# Fitting a nanobody to a DUF488 surface

A surface that mixes greasy side chains with charges of both signs poses an awkward problem. A binder has to shield the nonpolar parts from water while leaving each nearby charge either solvated or paired. The site on this DUF488 domain-containing protein was such a surface, spread across helices, strands and loops.

The target sequence: MVKIYTAQIAKWRKCKELGVPLIDTTVKSGIKTFAPSWDIVSRVKAGTLSEVGYTEQYLAMMRVSFSNNKEEWLALLRDNEAIAIACYCTAGKFCHRYLLVDYLVKVCEHFGIAYELCGEIQ

The starting nanobody: EVQLVESGGRLVRTGGSLRLSCAASGSIFDNYLMGWFRQAPGKEREVVALILRRGRFAWHADFVKGRFTISRDNAKNTVYLQMNSLKPEDTAVYYCAALDTDKSRFYWGQGTQVTVSS

Folding the sequences together gives this model.
Amino acid sequence: MVKIYTAQIAKWRKCKELGVPLIDTTVKSGIKTFAPSWDIVSRVKAGTLSEVGYTEQYLAMMRVSFSNNKEEWLALLRDNEAIAIACYCTAGKFCHRYLLVDYLVKVCEHFGIAYELCGEIQ
Amino acid sequence: EVQLVESGGRLVRTGGSLRLSCAASGSIFDNYLMGWFRQAPGKEREVVALILRRGRFAWHADFVKGRFTISRDNAKNTVYLQMNSLKPEDTAVYYCAALDTDKSRFYWGQGTQVTVSS
């Protein structure tokens, strides 16, 4: 069973204290497997891609990522007792970490991996 | 596919409260991330709140934090938005949305109008 949290990158010390691996999914420093592209992030900031469009494109990226990196995705869920999906975005900003968690839950259910949603680390 | 029907939108005074409901039919409700979005005149549709398919884990936009609460009742195939301390800026058409992560697409309701008077 894997316990799934979300976190801000700034909460890395709290994640360490709790013994929960922080999974950096940010564009700049994060694991590319889970990160959005610079393209869709810049277009949202420029106002040329809506939040709806961002959501659809990010999740399409994650479908391709899962298809190409299946072992990495499954190892994340199978080899950890807990993970914290982290984003650099400040509180209250629309953020892909919730979209990624929802996709991870879908993967868990498809592959019979037990999980628990534990919420945001504060 | 899934069909979404919003209800509960009406005219309320500033400081008032309102509860929106979204009934889902068709496909398995439990398989969707659910959300509330809103669209004010002349603006793009923006996310208000999201709630994950299985848990009570929810995210709320900063502009509604502390005032709005999303919830879901999977036994009734229904998602709710409790709206408190309403402001004129909250005036918009509110849309229920279901996200199919397999197809990377939203399914939308037809919307319900919320109007907050001064």

Nothing was measured in a lab: the structures were computed, and each effect was judged by how a prediction model rated the interface. Every variant was built from the current lead, initially the starting nanobody, and compared with it. Residues are numbered sequentially along each chain, without an antibody numbering scheme.

## CDR3 and the target's helices

The first variant put asparagine in place of Phe106 in CDR3, the binder's third hypervariable loop. Predicted affinity fell. The phenyl ring had rested against the target's Val52, Thr55 and Glu56, and with asparagine the model could no longer place the binder reliably. A small, polar amide was probably a poor replacement for a ring that covered the nonpolar parts of those residues.

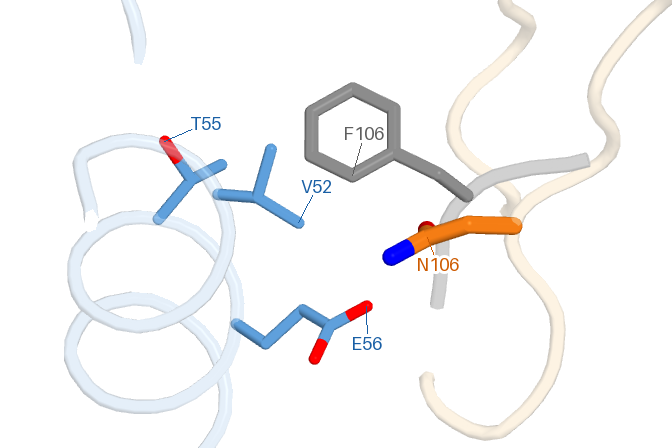
Asparagine (orange) in place of Phe106 (gray), with the variant laid onto the earlier design's pose beside target Val52, Thr55 and Glu56 (blue). Here and below, any dashes link polar atoms that lie close in one sampled model; the text follows the consensus of the predictions, so the two can differ.

Next door, lysine in place of the binder's Arg105 left predicted affinity about the same. Both side chains only grazed the target's Glu56. The swap preserved the positive charge at a peripheral position, which may be why it mattered so little, and it was not kept.

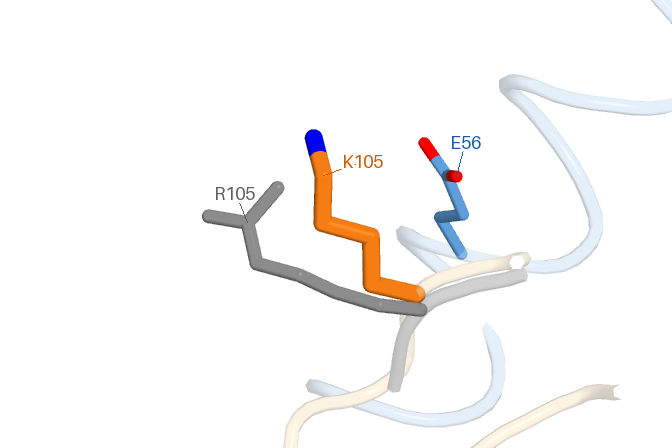
Lysine in place of Arg105, near target Glu56.

With leucine in place of Thr101, also in CDR3, the design came out behind in the prediction. Threonine had sat against the target's Tyr103, whereas the leucine variant had no dependable docking arrangement. A larger side chain without a hydroxyl may have fitted poorly here, although there were no new contacts to confirm that.

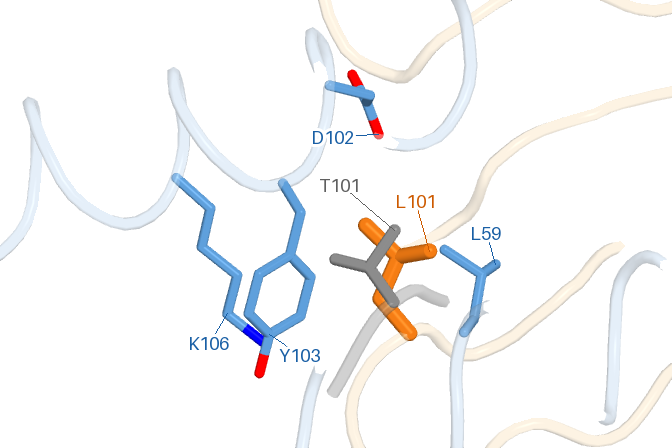
Leucine in place of Thr101, with target Leu59, Asp102, Tyr103 and Lys106.

Valine in place of the binder's Ser104 made no appreciable difference to predicted affinity, so the starting design remained the current lead. Serine had touched the target's Leu59 and Ala60 and hydrogen-bonded to the backbone of Ala60. Valine gave up that bond, kept both neighbors and also reached target Glu56. The hydrogen bond appeared dispensable, at least when extra packing replaced it.

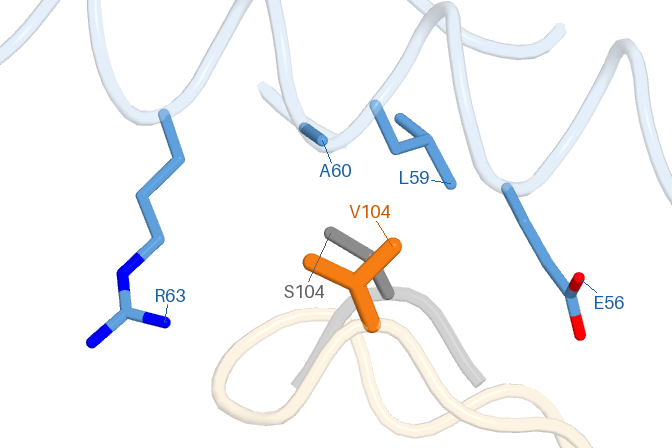
Valine in place of Ser104, with target Glu56, Leu59, Ala60 and Arg63.

The next variant combined serine in place of Thr101 with alanine in place of Ser104. Predicted affinity rose, and this became the current lead. Ser101 stayed against the target's Tyr103, while Ala104 nestled among target Glu56, Leu59 and Ala60. Small side chains may have let CDR3 settle more comfortably onto the helices, but the gain could not be assigned to either substitution alone.

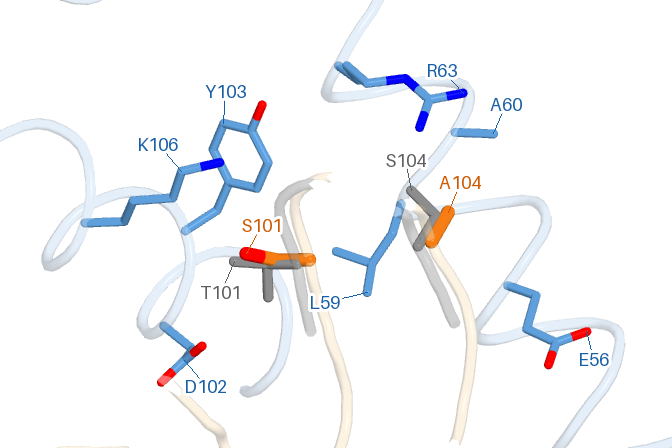
Serine in place of Thr101 and alanine in place of Ser104, with target residues including Glu56, Leu59, Ala60 and Tyr103.

## CDR2 and CDR3 across the site

In CDR2, leucine in place of Phe57 came out about level in the prediction and was set aside. In the current lead, the ring lay against the target's Thr6, Tyr98, Leu117 and Gly119. Leucine merely brushed target Val101, Leu117 and Gly119. Giving up that packing at no clear cost suggested that the position did not require an aromatic ring.

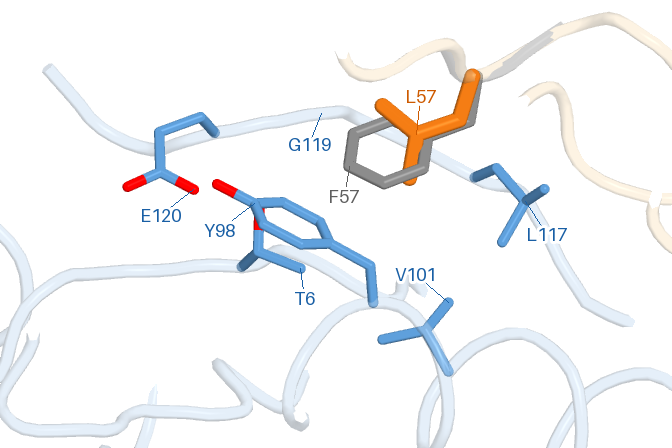
Leucine in place of Phe57, with target residues including Thr6, Tyr98, Val101, Leu117 and Gly119.

Glutamate in place of Arg54 in CDR2 was paired with proline in place of Arg105 in CDR3. Predicted affinity fell sharply. Arg54 had formed a salt bridge with the target's Glu109, Arg105 had only skimmed target Glu56, and the variant yielded no trustworthy complex. Glutamate could have repelled the former salt-bridge partner, and proline could have distorted CDR3 by restricting its backbone. Either or both might have been responsible.

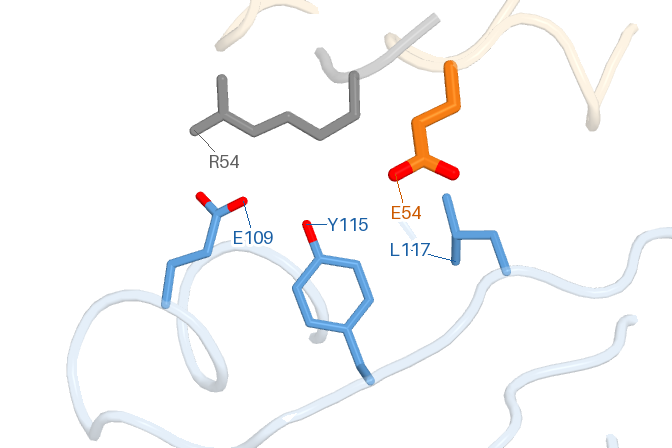
Glutamate in place of Arg54, with target Glu109, Tyr115 and Leu117.

Serine in place of Arg54, on its own, made the nanobody far less likely to bind, by the model. The prediction again failed to settle on a placement. Short, neutral serine could not reproduce the salt bridge to target Glu109, which suggested that the current lead relied on that pairing.

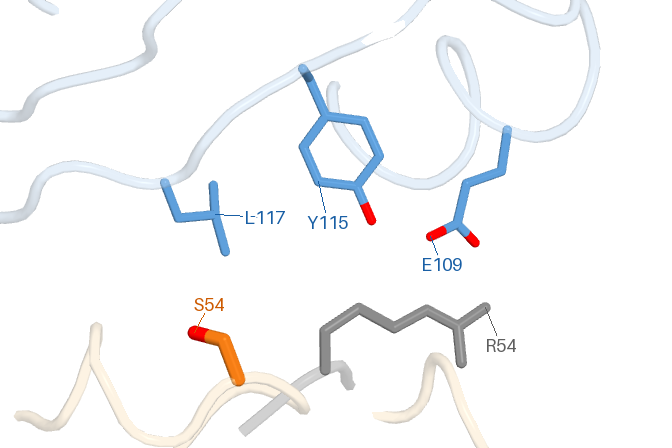
Serine in place of Arg54, with target Glu109, Tyr115 and Leu117.

When serine in place of Arg54 was joined by asparagine in place of Phe106, predicted affinity decreased steeply. The binder had lost both its partner for target Glu109 and its ring over target Val52, Thr55 and Glu56, and its position became uncertain. Each substitution had been unfavorable alone, and combining them rescued neither.

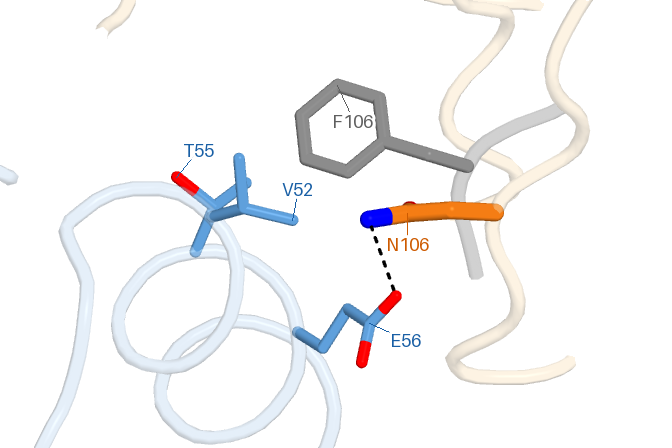
Asparagine in place of Phe106, with target Val52, Thr55 and Glu56.

A variant with tyrosine in place of Phe57 and arginine in place of Ala104 came out far behind in the prediction. No reliable structure was available to explain why. Arginine may have been too bulky for alanine's spot against target Glu56, Leu59 and Ala60, but tyrosine's added hydroxyl might also have been unwelcome near target Leu117 and Gly119.

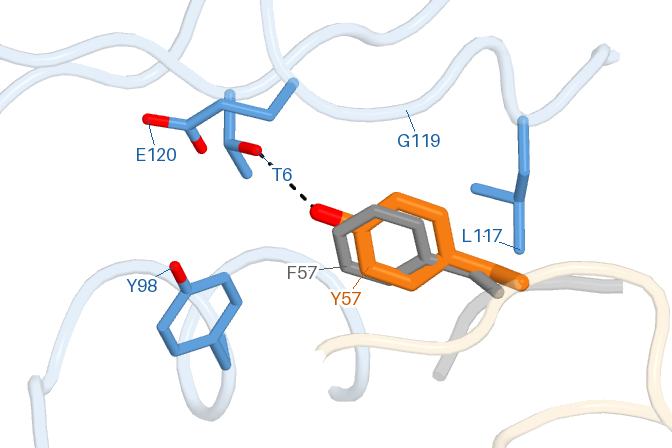
Tyrosine in place of Phe57, with target Thr6, Tyr98, Leu117, Gly119 and Glu120.

## Where helix meets strand

Phenylalanine in place of Leu52 in CDR2 increased predicted affinity and was carried forward. Leucine had contacted the target's Val101 and Asp102. The larger ring kept both and extended to target Tyr98 and Leu117, plausibly filling the nonpolar space between helix and strand more completely.

Other contacts shifted too. The binder's Arg53 gained a salt bridge to target Glu109, while coming close to the like charge of target Lys106. Framework Glu44 met target Ser50, and the binder's Phe106 lost its packing and backbone hydrogen bond with target Glu56.

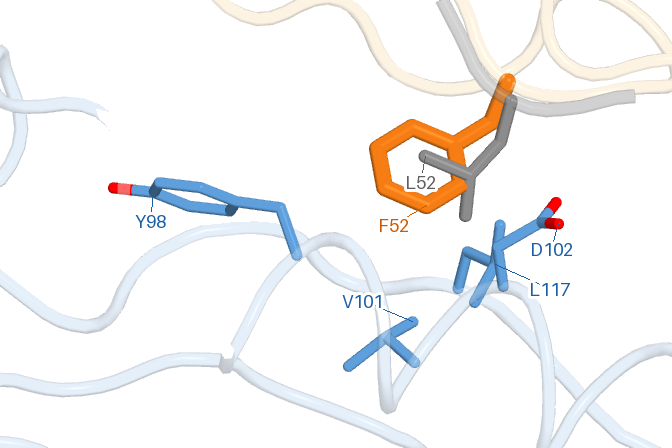
Phenylalanine in place of Leu52, with target Tyr98, Val101, Asp102 and Leu117.

With methionine in place of the binder's Phe57, predicted affinity rose, giving a new current lead. By this stage the phenylalanine touched only the target's Leu117 and Gly119, and methionine touched the same residues, so the local contacts did not explain the gain. Its flexible chain may have fitted the surface better. Elsewhere, binder Arg53 no longer crowded target Lys106, and binder Ser101 lost a contact with target Leu59.

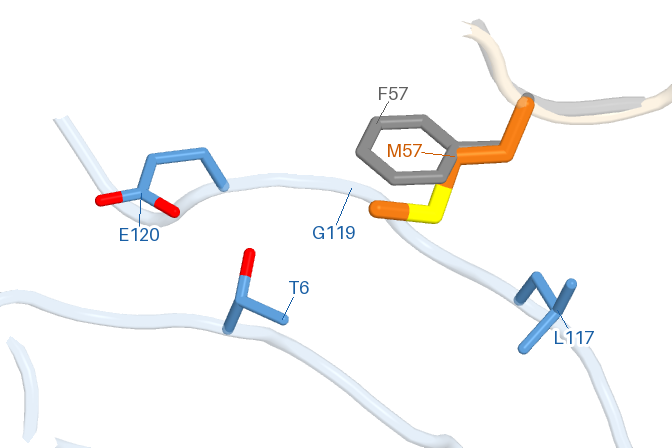
Methionine in place of Phe57, with target Thr6, Leu117, Gly119 and Glu120.

## Around the target's Tyr98 and Asp102

Tryptophan in place of Leu33 in CDR1 was tried together with leucine in place of Arg53 in CDR2. Predicted affinity fell a long way. Leu33 had touched only target Asp102, whereas tryptophan hydrogen-bonded to it and also reached target Phe94, Tyr98 and Leu99. Leu53 found target Val105 and Leu117, but arginine's salt bridges to target Asp102 and Glu109 were gone. The binder's Phe52 also lost its hold on target Val101 and Leu117.

The lost charge pairing was a plausible cause, as was displacement by the bulky tryptophan. Either way, new contacts at one position were no guarantee of a better interface.

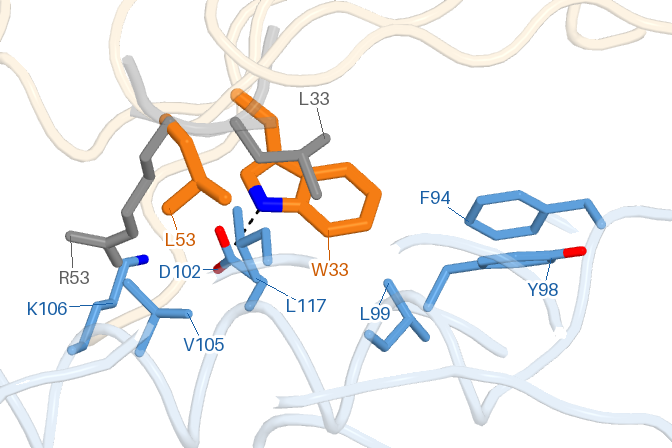
Tryptophan in place of Leu33 and leucine in place of Arg53, with target residues including Phe94, Tyr98, Asp102, Val105 and Leu117.

Isoleucine in place of Trp59 in CDR2, along with tyrosine in place of Ala104, left the design much less likely to bind, by the model. Tryptophan had spread over the target's Gly92, Lys93, Phe94 and Tyr98 and hydrogen-bonded to the backbone of Ala91. Isoleucine retained only Tyr98. The hydrogen bonds from binder Asp62 to target Gly92 and from binder Ser101 to target Asp102 also disappeared. Tyr104 traded contact with target Glu56 for a hydrogen bond to target Arg63. Uncovering the target loop probably hurt, though extra bulk in CDR3 could have contributed.

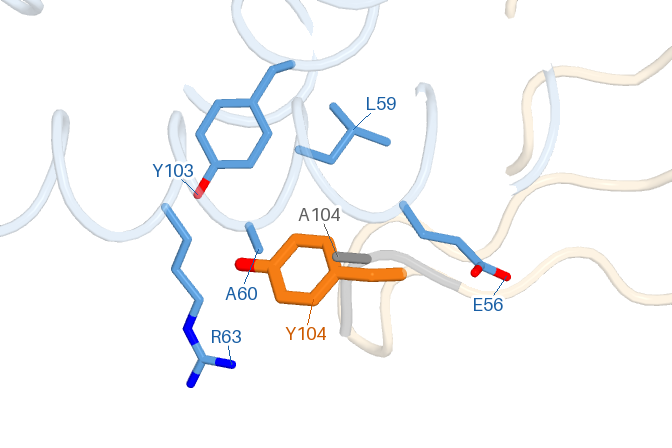
Tyrosine in place of Ala104, with target Glu56, Leu59, Ala60, Arg63 and Tyr103.

Another variant carried isoleucine in place of Met34 in CDR1 and threonine in place of Ser101, and its predicted affinity decreased greatly. Serine had hydrogen-bonded to target Asp102 and touched target Tyr103 and Lys106. Threonine instead leaned against target Leu59 and Asp102 without that bond, consistent with a preference for the smaller residue. Neither side chain at binder position 34 made lasting contact with the target, but a change there could have altered the support beneath CDR1, so the cause remained unresolved.

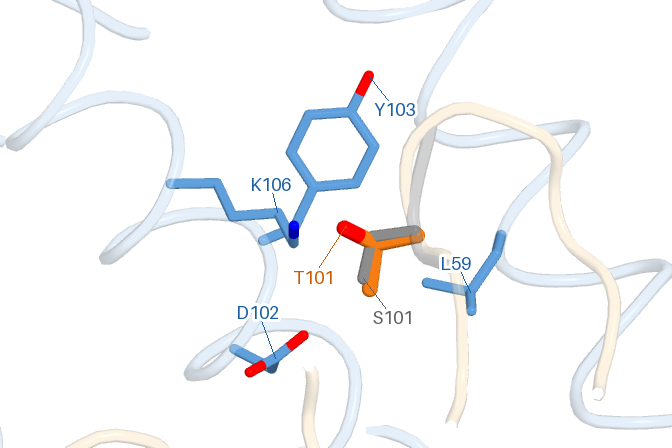
Threonine in place of Ser101, with target Leu59, Asp102, Tyr103 and Lys106.

## Along CDR2 and the rim of the interface

Aspartate in place of the binder's Arg54 came out ahead in the prediction and was kept. It gave up the salt bridge to target Glu109 and lay against target Leu117. In CDR3, Asp100 gained a salt bridge to target Lys106 and Ser101 shifted from that lysine to target Leu59, although binder Arg53 again approached the lysine's positive charge.

Removing Arg54 had been very costly earlier, but the background had since changed. Arg53 now also paired with target Glu109, which may have freed position 54 from that job. Aspartate was never tried in the earlier background, so an effect specific to this side chain was also possible.

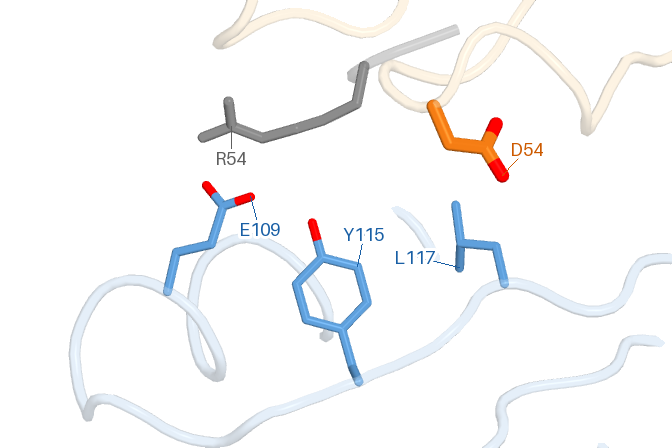
Aspartate in place of Arg54, with target Glu109, Tyr115 and Leu117.

Threonine in place of Ala58 in CDR2 came with leucine in place of Lys103 in CDR3. Predicted affinity increased, and both entered the current lead. Neither original residue had a persistent target contact. Thr58 still had none, Leu103 only grazed target Arg63, and binder Phe52 lost contact with target Asp102. Removing a positive charge near Arg63 might have helped, but the contacts offered no clear explanation.

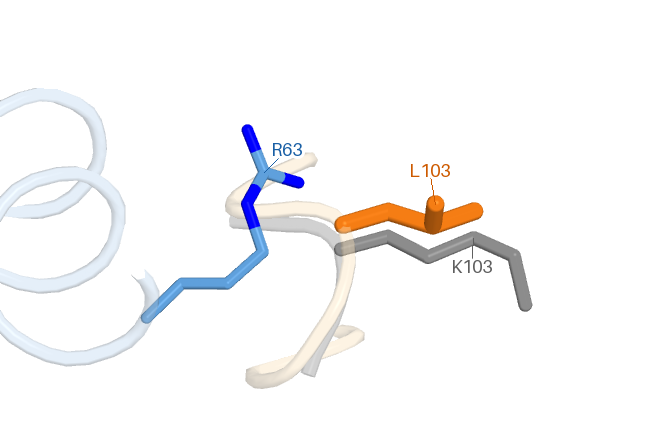
Leucine in place of Lys103, near target Arg63.

Alanine in place of the binder's Trp59 caused a large fall in predicted affinity. Its methyl group reached only target Tyr98, abandoning the loop from Ala91 to Phe94. Binder Asp62 let go of target Gly92, and new backbone hydrogen bonds from binder His60 to target Gly92 and Phe94 did not make up the difference. This single substitution isolated the value of tryptophan, probably reflecting its broad ring and its ability to donate a hydrogen bond.

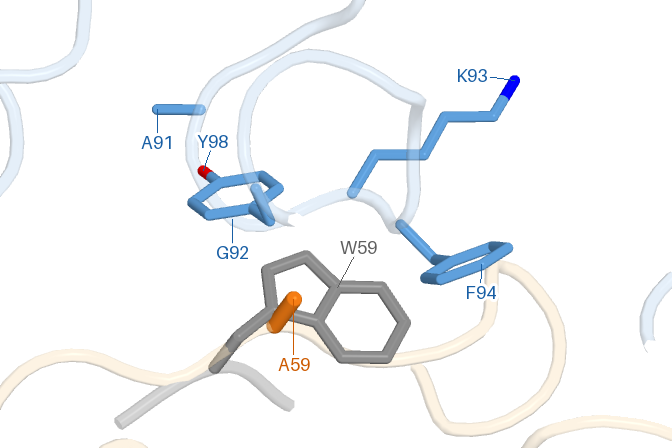
Alanine in place of Trp59, with target Ala91, Gly92, Lys93, Phe94 and Tyr98.

## The whole interface

The best design carried Phe52, Asp54, Met57 and Thr58 in CDR2, with Ser101, Leu103 and Ala104 in CDR3. It came out far ahead of the starting nanobody in the prediction, and the model was confident in its interface.

Its sequence: EVQLVESGGRLVRTGGSLRLSCAASGSIFDNYLMGWFRQAPGKEREVVALIFRDGRMTWHADFVKGRFTISRDNAKNTVYLQMNSLKPEDTAVYYCAALDSDLARFYWGQGTQVTVSS

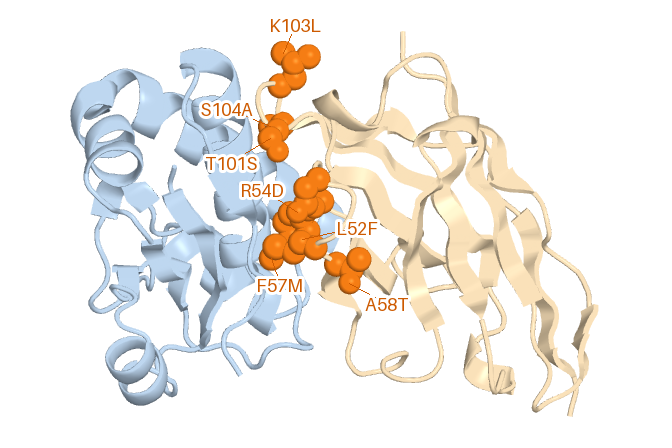
The final complex, with the target in pale blue, the binder in pale orange and the side chains that differ from the start as orange spheres.

The predictions favored aromatic side chains at three binder positions: Trp59 against the target loop around Gly92, Phe52 between target Tyr98, Val101 and Leu117, and Phe106 over target Val52 and Thr55. At binder position 57, flexible methionine did better than phenylalanine. Where CDR3 lay against the helices, the favored pair was small, with serine at 101 and alanine at 104. Framework residues, including Phe37, Val47, Asp62 and Trp108, added contacts but were never varied.

The favored design also gave the target's charges partners, with binder Arg53 serving target Asp102 and Glu109, and the binder's own Asp102 serving target Lys106. Aspartate was favored at binder position 54 in a background where Arg53 already reached Glu109. By these predictions, a designer should avoid shrinking Trp59 or Phe106, be wary of bulk at binder positions 101 and 104, and avoid leaving the target's Glu109 without a positive partner.